The target was a DUF3305 domain-containing protein from an unclassified Terasakiella, and the sequence used may represent only one domain of it. The site, approached here by a nanobody (VHH), combined a helical patch with neighbouring strands and loops.

Target sequence: MQIQETMPLGVLVERRKIDHPWQEFAWHVFGVLPGARDDADWETISMEEKQAVYLAKTMNVDLYQRETEGYKNNLESGQPAIFVVLRQGEEEDEHEVDPFLITACPYEAADYLESGEEIVEAVPMPDGVRIWVENFVREHHVEQKFKKRRLRRQEDGLARRIPVRGGRA

Starting nanobody: QVQLVESGGGLVQPGGSLRLSCVDSRSSSILDTYNWYRQAPGKERELVAALLSSGVPIYADSVKGRFTISRDNAKNTVYLQMRDLKPEDTAVYYCNLRDGRTGLPGPWGQGTQVTVSS

Computed backbone of the complex, before any changes:
Amino acid sequence: MQIQETMPLGVLVERRKIDHPWQEFAWHVFGVLPGARDDADWETISMEEKQAVYLAKTMNVDLYQRETEGYKNNLESGQPAIFVVLRQGEEEDEHEVDPFLITACPYEAADYLESGEEIVEAVPMPDGVRIWVENFVREHHVEQKFKKRRLRRQEDGLARRIPVRGGRA
Amino acid sequence: QVQLVESGGGLVQPGGSLRLSCVDSRSSSILDTYNWYRQAPGKERELVAALLSSGVPIYADSVKGRFTISRDNAKNTVYLQMRDLKPEDTAVYYCNLRDGRTGLPGPWGQGTQVTVSS
């Protein structure tokens, strides 16, 4: 059975003025914010002549047991990250981008690079999130190893020494 | 004005290794994202690996643990180190960039052929 855990994170988005003939602004993911309001909707955090930062929305990072290899890869990379996918905003919106997905899994993020139409960026994983992801991986990742095991002799009146999956799942 | 030139392809036996290079002829920005795609005959182009502007790499599931993307800023070169190559890795490999200042996709390179056969 796959296990799901969830943590809300605010998505901070930067708009920066650029010198380009067809495009006045460039958009980037600025960061993620634990503890952001659930109903955040493009709140201005700062506004300067060439740079604006918004709290665009609060989104869930979900953890799945099937993705623990990805989470482990991320954590071991030396740059633990949260991946954020931005897509084109709707025509009536002032904001040209729309945060569509956040994930701790680099493989899930890679799926959104296939079209070349979405922006995928990585921001530092906040320490509280890193600890949460580490705990999830520790509790749930080991099950793949034990699918390969031939059962040891175990079925004598006690085969009986089958490894317990609790701490080894 | 922007040109990306791929090289390093070739014929290799299963289990072998190759390192592809992508040379970016322009003044590069550390904000750029670099991607490697591949296209096998009769198939759609698919992502292989990306190096995000943050320096964080992303890999397709089919190549995870076997391929490594990296960048040498002094040489304006992005590499794709391929190990444990399999026949299904046979394709033309292309590099592409996304301009970090504008967010717009940049040009495609011409491609380099990788053939994995016994």
């Amino acid at each position: 059975m796959q296990i799901q855990e969830t943590m809300p994170l605010g998505v901070l988005v930067e708009r920066r003025k650029i010198d380009h003939p067809w495009q006045e602004f460039a958009w980037h993911v600025f960061g993620v914010l634990p503890g952001a309001r659930d109903d955040a909707d493009w709140e201005t955090i700062s506004m300067e002549e060439k740079q604006a930062v918004y709290l665009a929305k609060t989104m869930n990072v979900d953890l799945y047991q099937r993705e623990t290899e990805g989470y482990k890869n991320n954590l071991e990379s030396g740059q633990p990250a949260i991946f954020v996918v931005l897509r084109q905003g709707e025509e009536e919106d002032e904001h040209e981008v729309d945060p569509f997905l956040i994930t701790a899994c680099p493989y899930e993020a890679a799926d959104y690079l296939e079209s070349g139409e979405e922006i995928v960026e990585a921001v530092p994983m906040p320490d509280g999130v890193r600890i949460w992801v580490e705990n999830f991986v520790r509790e749930h990742h080991v099950e793949q190893k034990f699918k390969k095991r031939r059962l040891r002799r175990q079925e004598d009146g006690l085969a009986r020494r089958i490894p317990v999956r609790g701490g080894r799942a | 004005q922007v040109q990306l030139v791929e090289s390093g392809g070739g014929l290799v036996q299963p289990g072998g290794s190759l390192r592809l290079s992508c040379v970016d002829s322009r003044s590069s920005s550390i904000l750029d994202t670099y991607n490697w795609y591949r296209q096998a005959p009769g198939k759609e182009r698919e992502l292989v690996a990306a190096l995000l502007s943050s320096g964080v790499p992303i890999y397709a599931d089919s190549v995870k643990g076997r391929f490594t993307i990296s960048r040498d800023n002094a040489k304006n070169t992005v590499y794709l180190q391929m190990r444990d190559l399999k026949p299904e890795d046979t394709a033309v490999y292309y590099c592409n960039l996304r301009d970090g200042r504008t967010g717009l996709p940049g040009p495609w390179g011409q491609g380099t052929q990788v053939t994995v056969s016994s």

All structures and binding outcomes described here were predicted by computer, and none was measured in an assay. Residues are numbered sequentially along each chain, without an antibody numbering scheme.

In the starting model, the binder's CDR2 residues Leu52, Val56 and Ile58 gathered around target Phe83. Framework residues Tyr37 and Leu47 met the target helix around Leu113, while Lys64 formed a salt bridge with target Glu69. CDR3 made hydrogen bonds to target Gln23, His28 and Gly116. Each step was compared with the reference, the best design up to that point.

## Step 1: T102S

Thr102 in CDR3 lay against target Ile18 and His20, and its backbone hydrogen-bonded to Gln23. T102S scored below the reference and was dropped. The variant could not be placed reliably, but losing threonine's methyl group may have loosened the fit against this target loop.

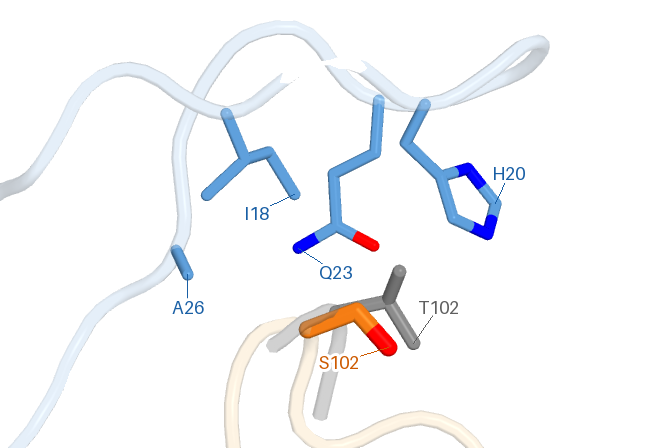
T102S, with the old side chain in gray, the new one in orange, and target Ile18, His20, Gln23 and Ala26 in blue. Only one of the repeated predictions is pictured each time, with dashes for its possible hydrogen bonds; the description keeps to bonds found in a majority of the models.

## Step 2: G100D

G100D added an acidic side chain to a CDR3 glycine whose backbone hydrogen-bonded to target His28. The mutation was expected to reduce affinity, so glycine stayed. No dependable binding geometry emerged. Aspartate may have restricted the loop's shape or been repelled by nearby target Glu121.

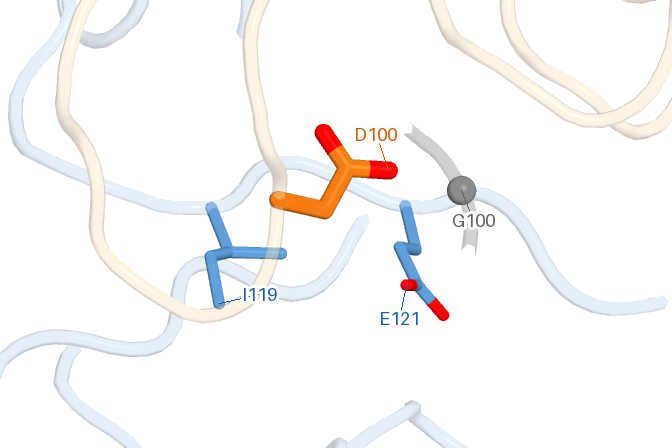
G100D overlaid on the reference pose, near target Ile119 and Glu121.

## Step 3: R98K

Arg98 in CDR3 donated a hydrogen bond to the backbone of target Gly116. R98K, which preserved the positive charge, was predicted to destabilize the complex and was set aside. The new contacts were uncertain, though lysine plausibly lacked the reach and hydrogen-bonding geometry of arginine's guanidinium group.

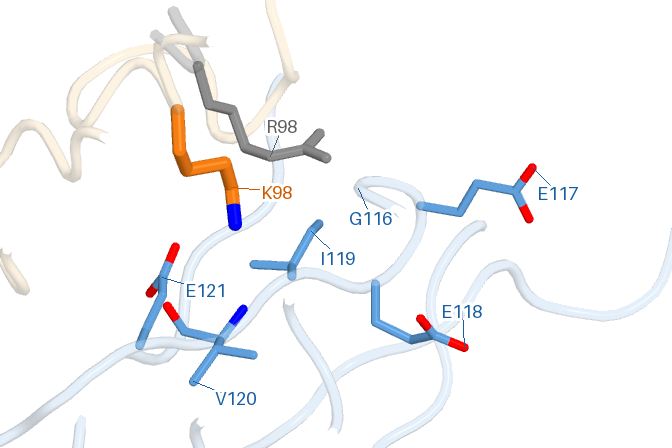
R98K beside the target segment from Gly116 to Glu121.

## Step 4: I58V

I58V removed one carbon from a CDR2 side chain that rested on target Phe83 and Ala110. By the model, the variant was less likely to bind, and the reference stood. Its position on the target was unresolved. Valine was perhaps too short to cover this hydrophobic patch.

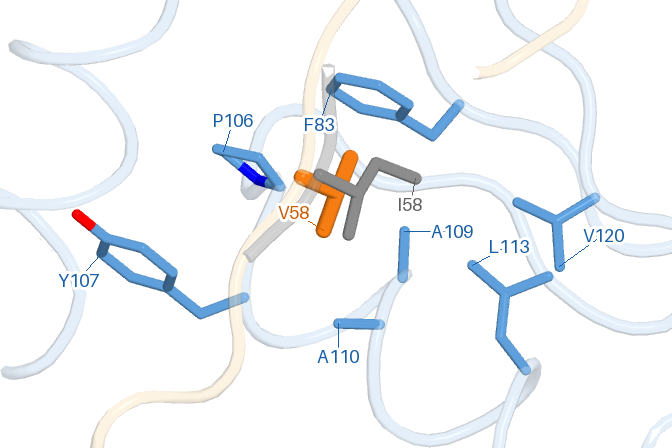
I58V overlaid on the reference pose, among target residues including Phe83, Pro106, Ala109 and Ala110.

## Step 5: L104R

Leu104 in CDR3 only grazed target His20 and Gln23. With L104R the modelled interface improved, and this variant became the reference. Arg104 formed a hydrogen bond to target Gln23, suggesting that a long polar side chain could use a partner that leucine could not.

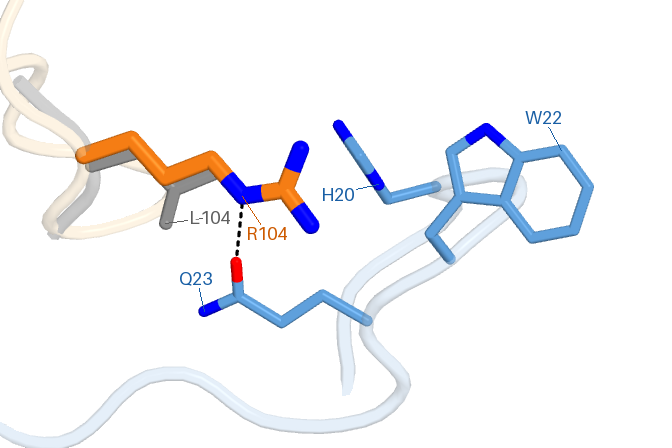
L104R near target His20, Trp22 and Gln23.

## Step 6: R104Y

R104Y put an aromatic ring in place of the arginine that bonded to target Gln23. It scored far below the reference, so Arg104 was retained. The model offered no trustworthy arrangement of the complex. Tyrosine can also form hydrogen bonds, but its rigid ring may have prevented it from reaching the same partner.

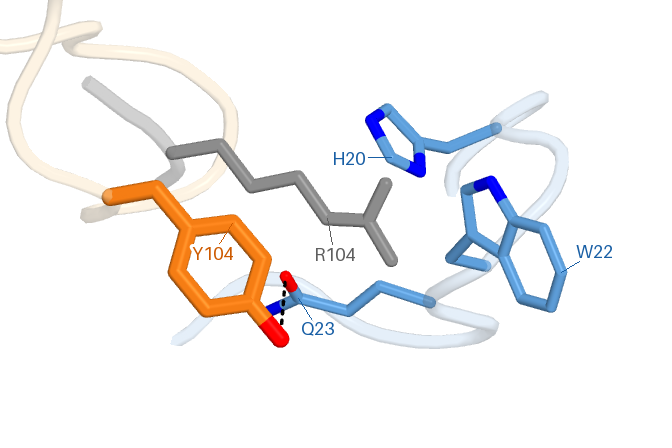
R104Y alongside target His20, Trp22 and Gln23.

## Step 7: Y59I

Tyr59 in CDR2 made only glancing contact with target Tyr107. Y59I left predicted affinity essentially unchanged and was not adopted. Isoleucine brushed the same residue just as lightly, so this side chain probably contributed little to the interface.

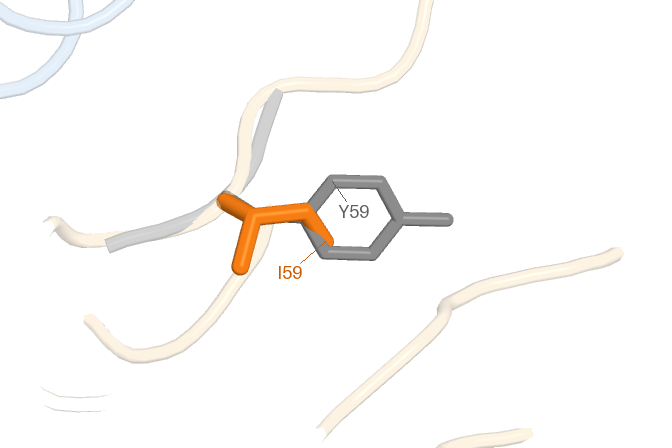
Y59I, with no target residue close enough to be drawn.

## Step 8: A50H

A50H introduced an imidazole ring in CDR2, where the small Ala50 scarcely met target Leu113. The mutation was predicted to destabilize the complex severely and was discarded. No reliable contacts could be assigned, but crowding was a likely cause, since a residue with little contact may still have little room to grow.

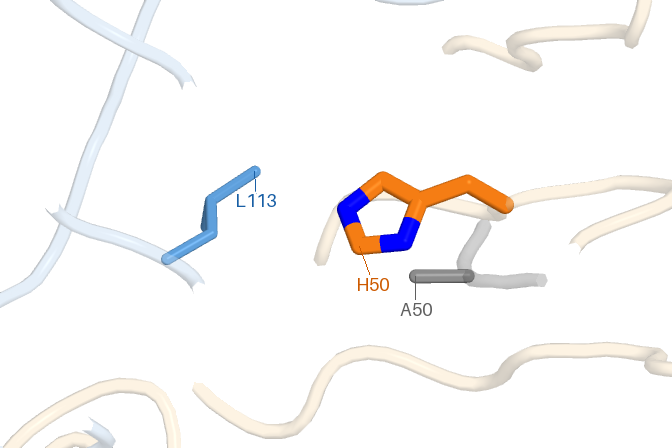
A50H next to target Leu113.

## Step 9: I58L

I58L moved the branch point of the CDR2 side chain lying on target Phe83 and Ala110, without changing its size. It was expected to enhance affinity greatly and joined L104R in the reference. Leu58 kept both contacts and added target Pro106 and Ala109, although binder Leu52 lost its packing against target Ala122. Branching farther from the backbone apparently let leucine fill the space between strand and helix better than isoleucine or valine.

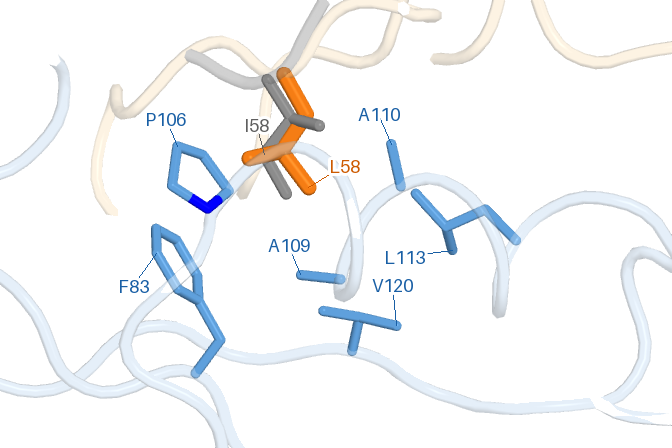
I58L among target Phe83, Pro106, Ala109, Ala110, Leu113 and Val120.

## Step 10: L52K

L52K placed a charge in CDR2 where Leu52 leaned on target Phe83. The modelled interface deteriorated sharply, and leucine was kept. The nanobody adopted a different pose, with Lys52 against target Gln23 and salt-bridged to Glu96. That new ion pair probably could not compensate for disrupting the hydrophobic cluster around Phe83.

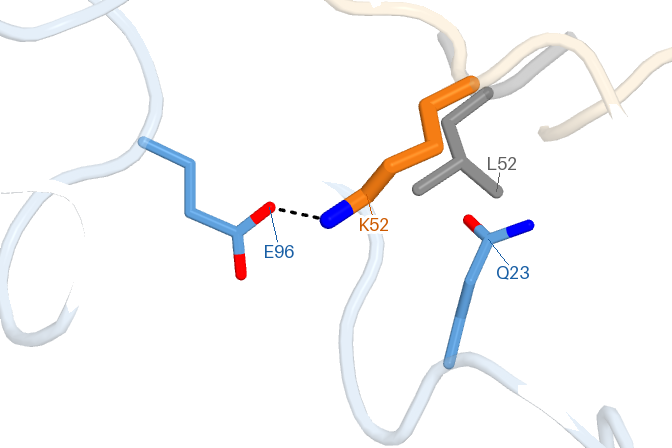
L52K near target Gln23 and Glu96, with the reference binder overlaid on the new pose.

## Step 11: G103N

Gly103 in CDR3 had only marginal contact with target Ile119. G103N scored far above the reference and was carried forward with I58L and L104R.

Asn103 hydrogen-bonded to target Glu121 and the backbone of Trp27, while lying against His28 and Ile119. The neighbouring binder residue Thr102 also gained packing against target Ile18 and Gln23. A short amide can both donate and accept hydrogen bonds, which likely suited these strands and helped seat the loop.

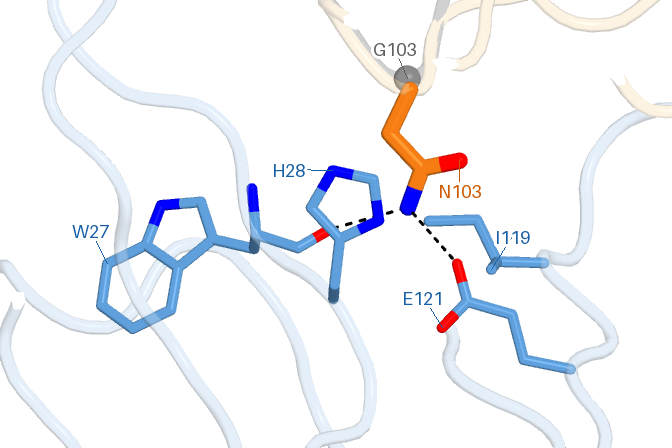
G103N with target Trp27, His28, Ile119 and Glu121.

## Step 12: T102Y

Binder Thr102 now fitted against target Ile18, His20 and Gln23, with its backbone still bonded to Gln23. T102Y made binding much less likely, by the model, and was rejected. Tyrosine kept the backbone bond and the Ile18 and His20 contacts, but no longer packed against Gln23. Binder Arg98 also lost its packing with target Ile119, and binder Arg101 its hydrogen bond to the target Asp19 backbone. Together with T102S, this suggested a position closely matched to threonine's size.

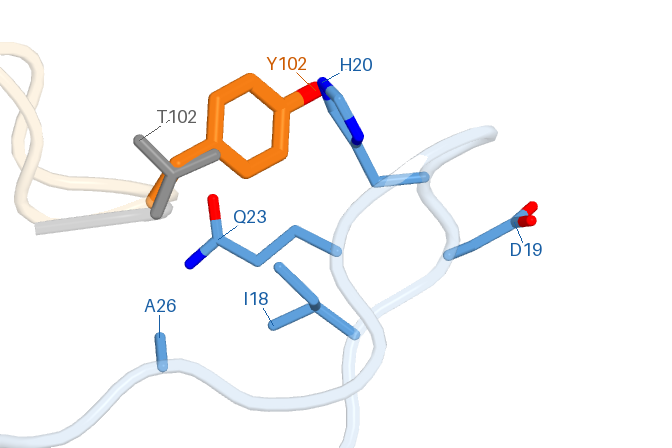
T102Y beside target Ile18, Asp19, His20, Gln23 and Ala26.

## Step 13: Y59I

Y59I was tried on the updated reference, where Tyr59 skimmed target Tyr107 and Ala110. The variant scored about level with the reference, and tyrosine remained. Ile59 made the same faint contacts, again suggesting a peripheral position. Binder Asn103 gained a hydrogen bond to target His28, but this brought no clear predicted benefit.

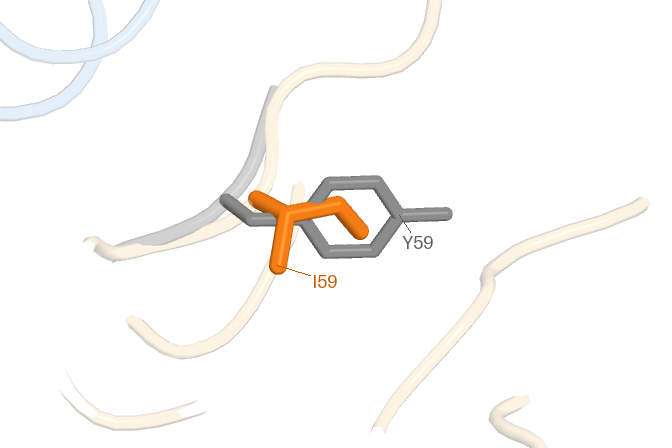
Y59I in the updated reference, with no target residue near enough to show.

## Step 14: N103K

N103K replaced the amide that linked target Glu121 and the Trp27 backbone and rested on His28 and Ile119. It was expected to reduce affinity substantially, so Asn103 stayed. Lys103 touched target Gln88 and Ile119 but made neither hydrogen bond. Binder Gly100 lost its bond to target His28, and Thr102 its packing against target Ile18 and Gln23, although binder Leu52 gained contact with target Glu121. The longer side chain seemed to unsettle CDR3, despite a charge complementary to Glu121.

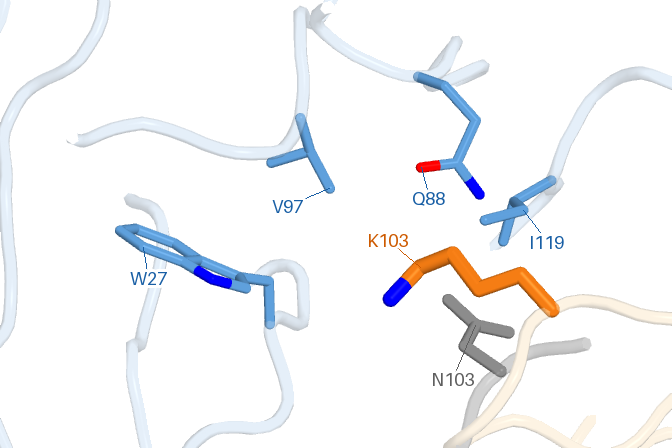
N103K near target Trp27, Gln88, Val97 and Ile119, with the reference binder overlaid on the new pose.

## Step 15: L58E

Binder Leu58 nestled among target Phe83, Pro106, Ala109 and Ala110. L58E was predicted to destabilize the complex strongly and was not kept. The model could not settle on a binding mode. Burying a carboxylate among these nonpolar residues would probably strip away its water without supplying a polar partner.

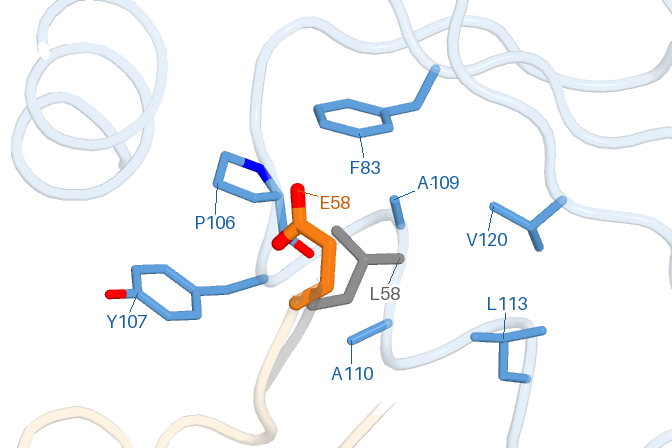
L58E overlaid on the reference pose, among target residues including Phe83, Pro106, Ala109 and Ala110.

## Step 16: R98H

R98H shortened the CDR3 side chain that bonded to the target Gly116 backbone and lay along Ile119. The modelled interface deteriorated markedly, leaving the reference unchanged. In a different pose, His98 contacted target Asp19 and His20 and hydrogen-bonded to the Asp19 backbone. Like lysine, histidine appeared unable to reproduce arginine's combination of length and hydrogen-bond donors.

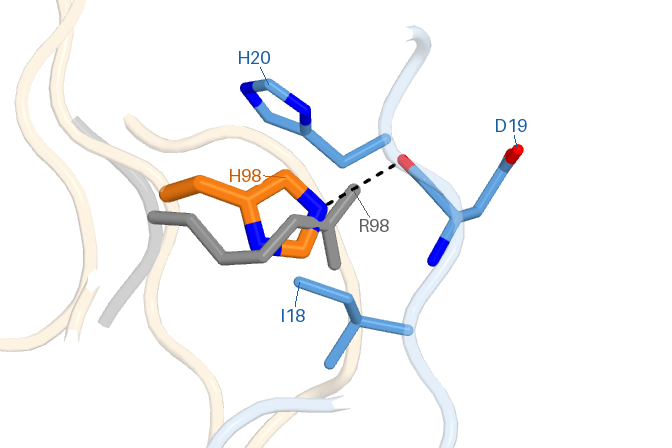
R98H near target Ile18, Asp19 and His20, with the reference binder overlaid on the new pose.

## Step 17: A50R

A50R put a long, charged side chain where Ala50 lightly touched target Leu113. The variant scored far below the reference, and alanine was retained. Its placement was too uncertain to interpret, but the results for both histidine and arginine suggested limited space beside the target helix.

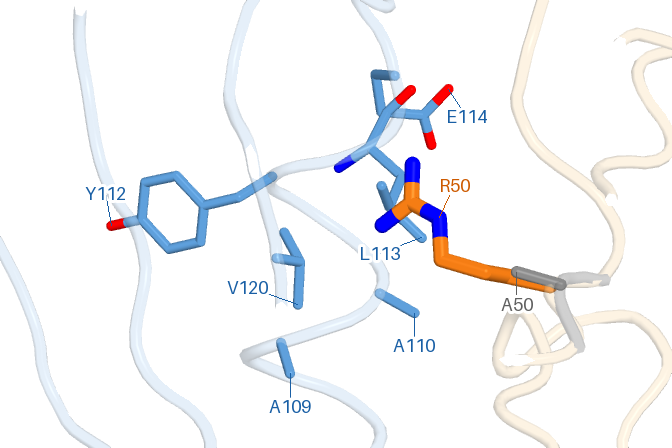
A50R overlaid on the reference pose, near target residues including Ala110, Tyr112, Leu113 and Glu114.

## The resulting design

The best design combined I58L, G103N and L104R. It scored far above the starting nanobody, and its interface was predicted with confidence.

Final nanobody: QVQLVESGGGLVQPGGSLRLSCVDSRSSSILDTYNWYRQAPGKERELVAALLSSGVPLYADSVKGRFTISRDNAKNTVYLQMRDLKPEDTAVYYCNLRDGRTNRPGPWGQGTQVTVSS

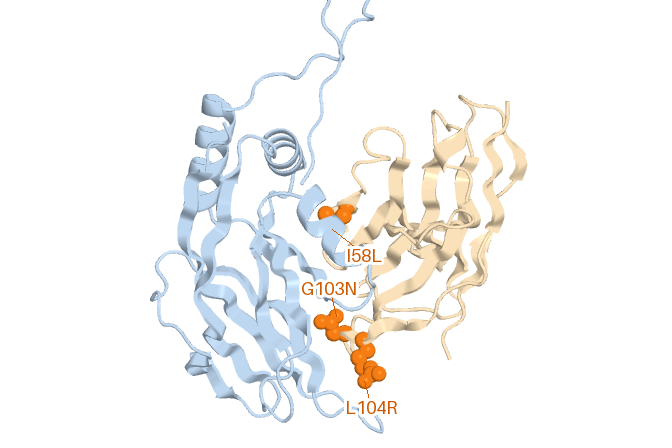
The whole final complex, with the target in pale blue, the binder in pale orange, and the side chains introduced by I58L, G103N and L104R as orange spheres.

## What the predictions favored

Around target Phe83 and the adjacent helix, the predictions favored nonpolar side chains at binder positions 52 and 58, with leucine the best of those tried at both. Binder Val56 completed this cluster. Framework residues Tyr37, Leu47 and Lys64 also contacted the target's helices, although none of these four was varied.

Along the target's strands and loops, the model preferred well-placed hydrogen bonds from CDR3: Arg98 to the Gly116 backbone, the Gly100 backbone to His28, and Asn103 to Glu121 and the Trp27 backbone. Compact threonine suited position 102 against target Ile18, His20 and Gln23. Arginine was preferred at 104, although in the final model it lay against target Gln23 without the earlier hydrogen bond.

The predictions disfavored charge in the hydrophobic cluster, bulk at position 50, aspartate at 100, tyrosine at 102 or 104, and lysine at 103. They also argued against shortening the side chains at 58, 98 and 102, even by conservative mutations. Position 59 tolerated either tyrosine or isoleucine, with no clear advantage to either.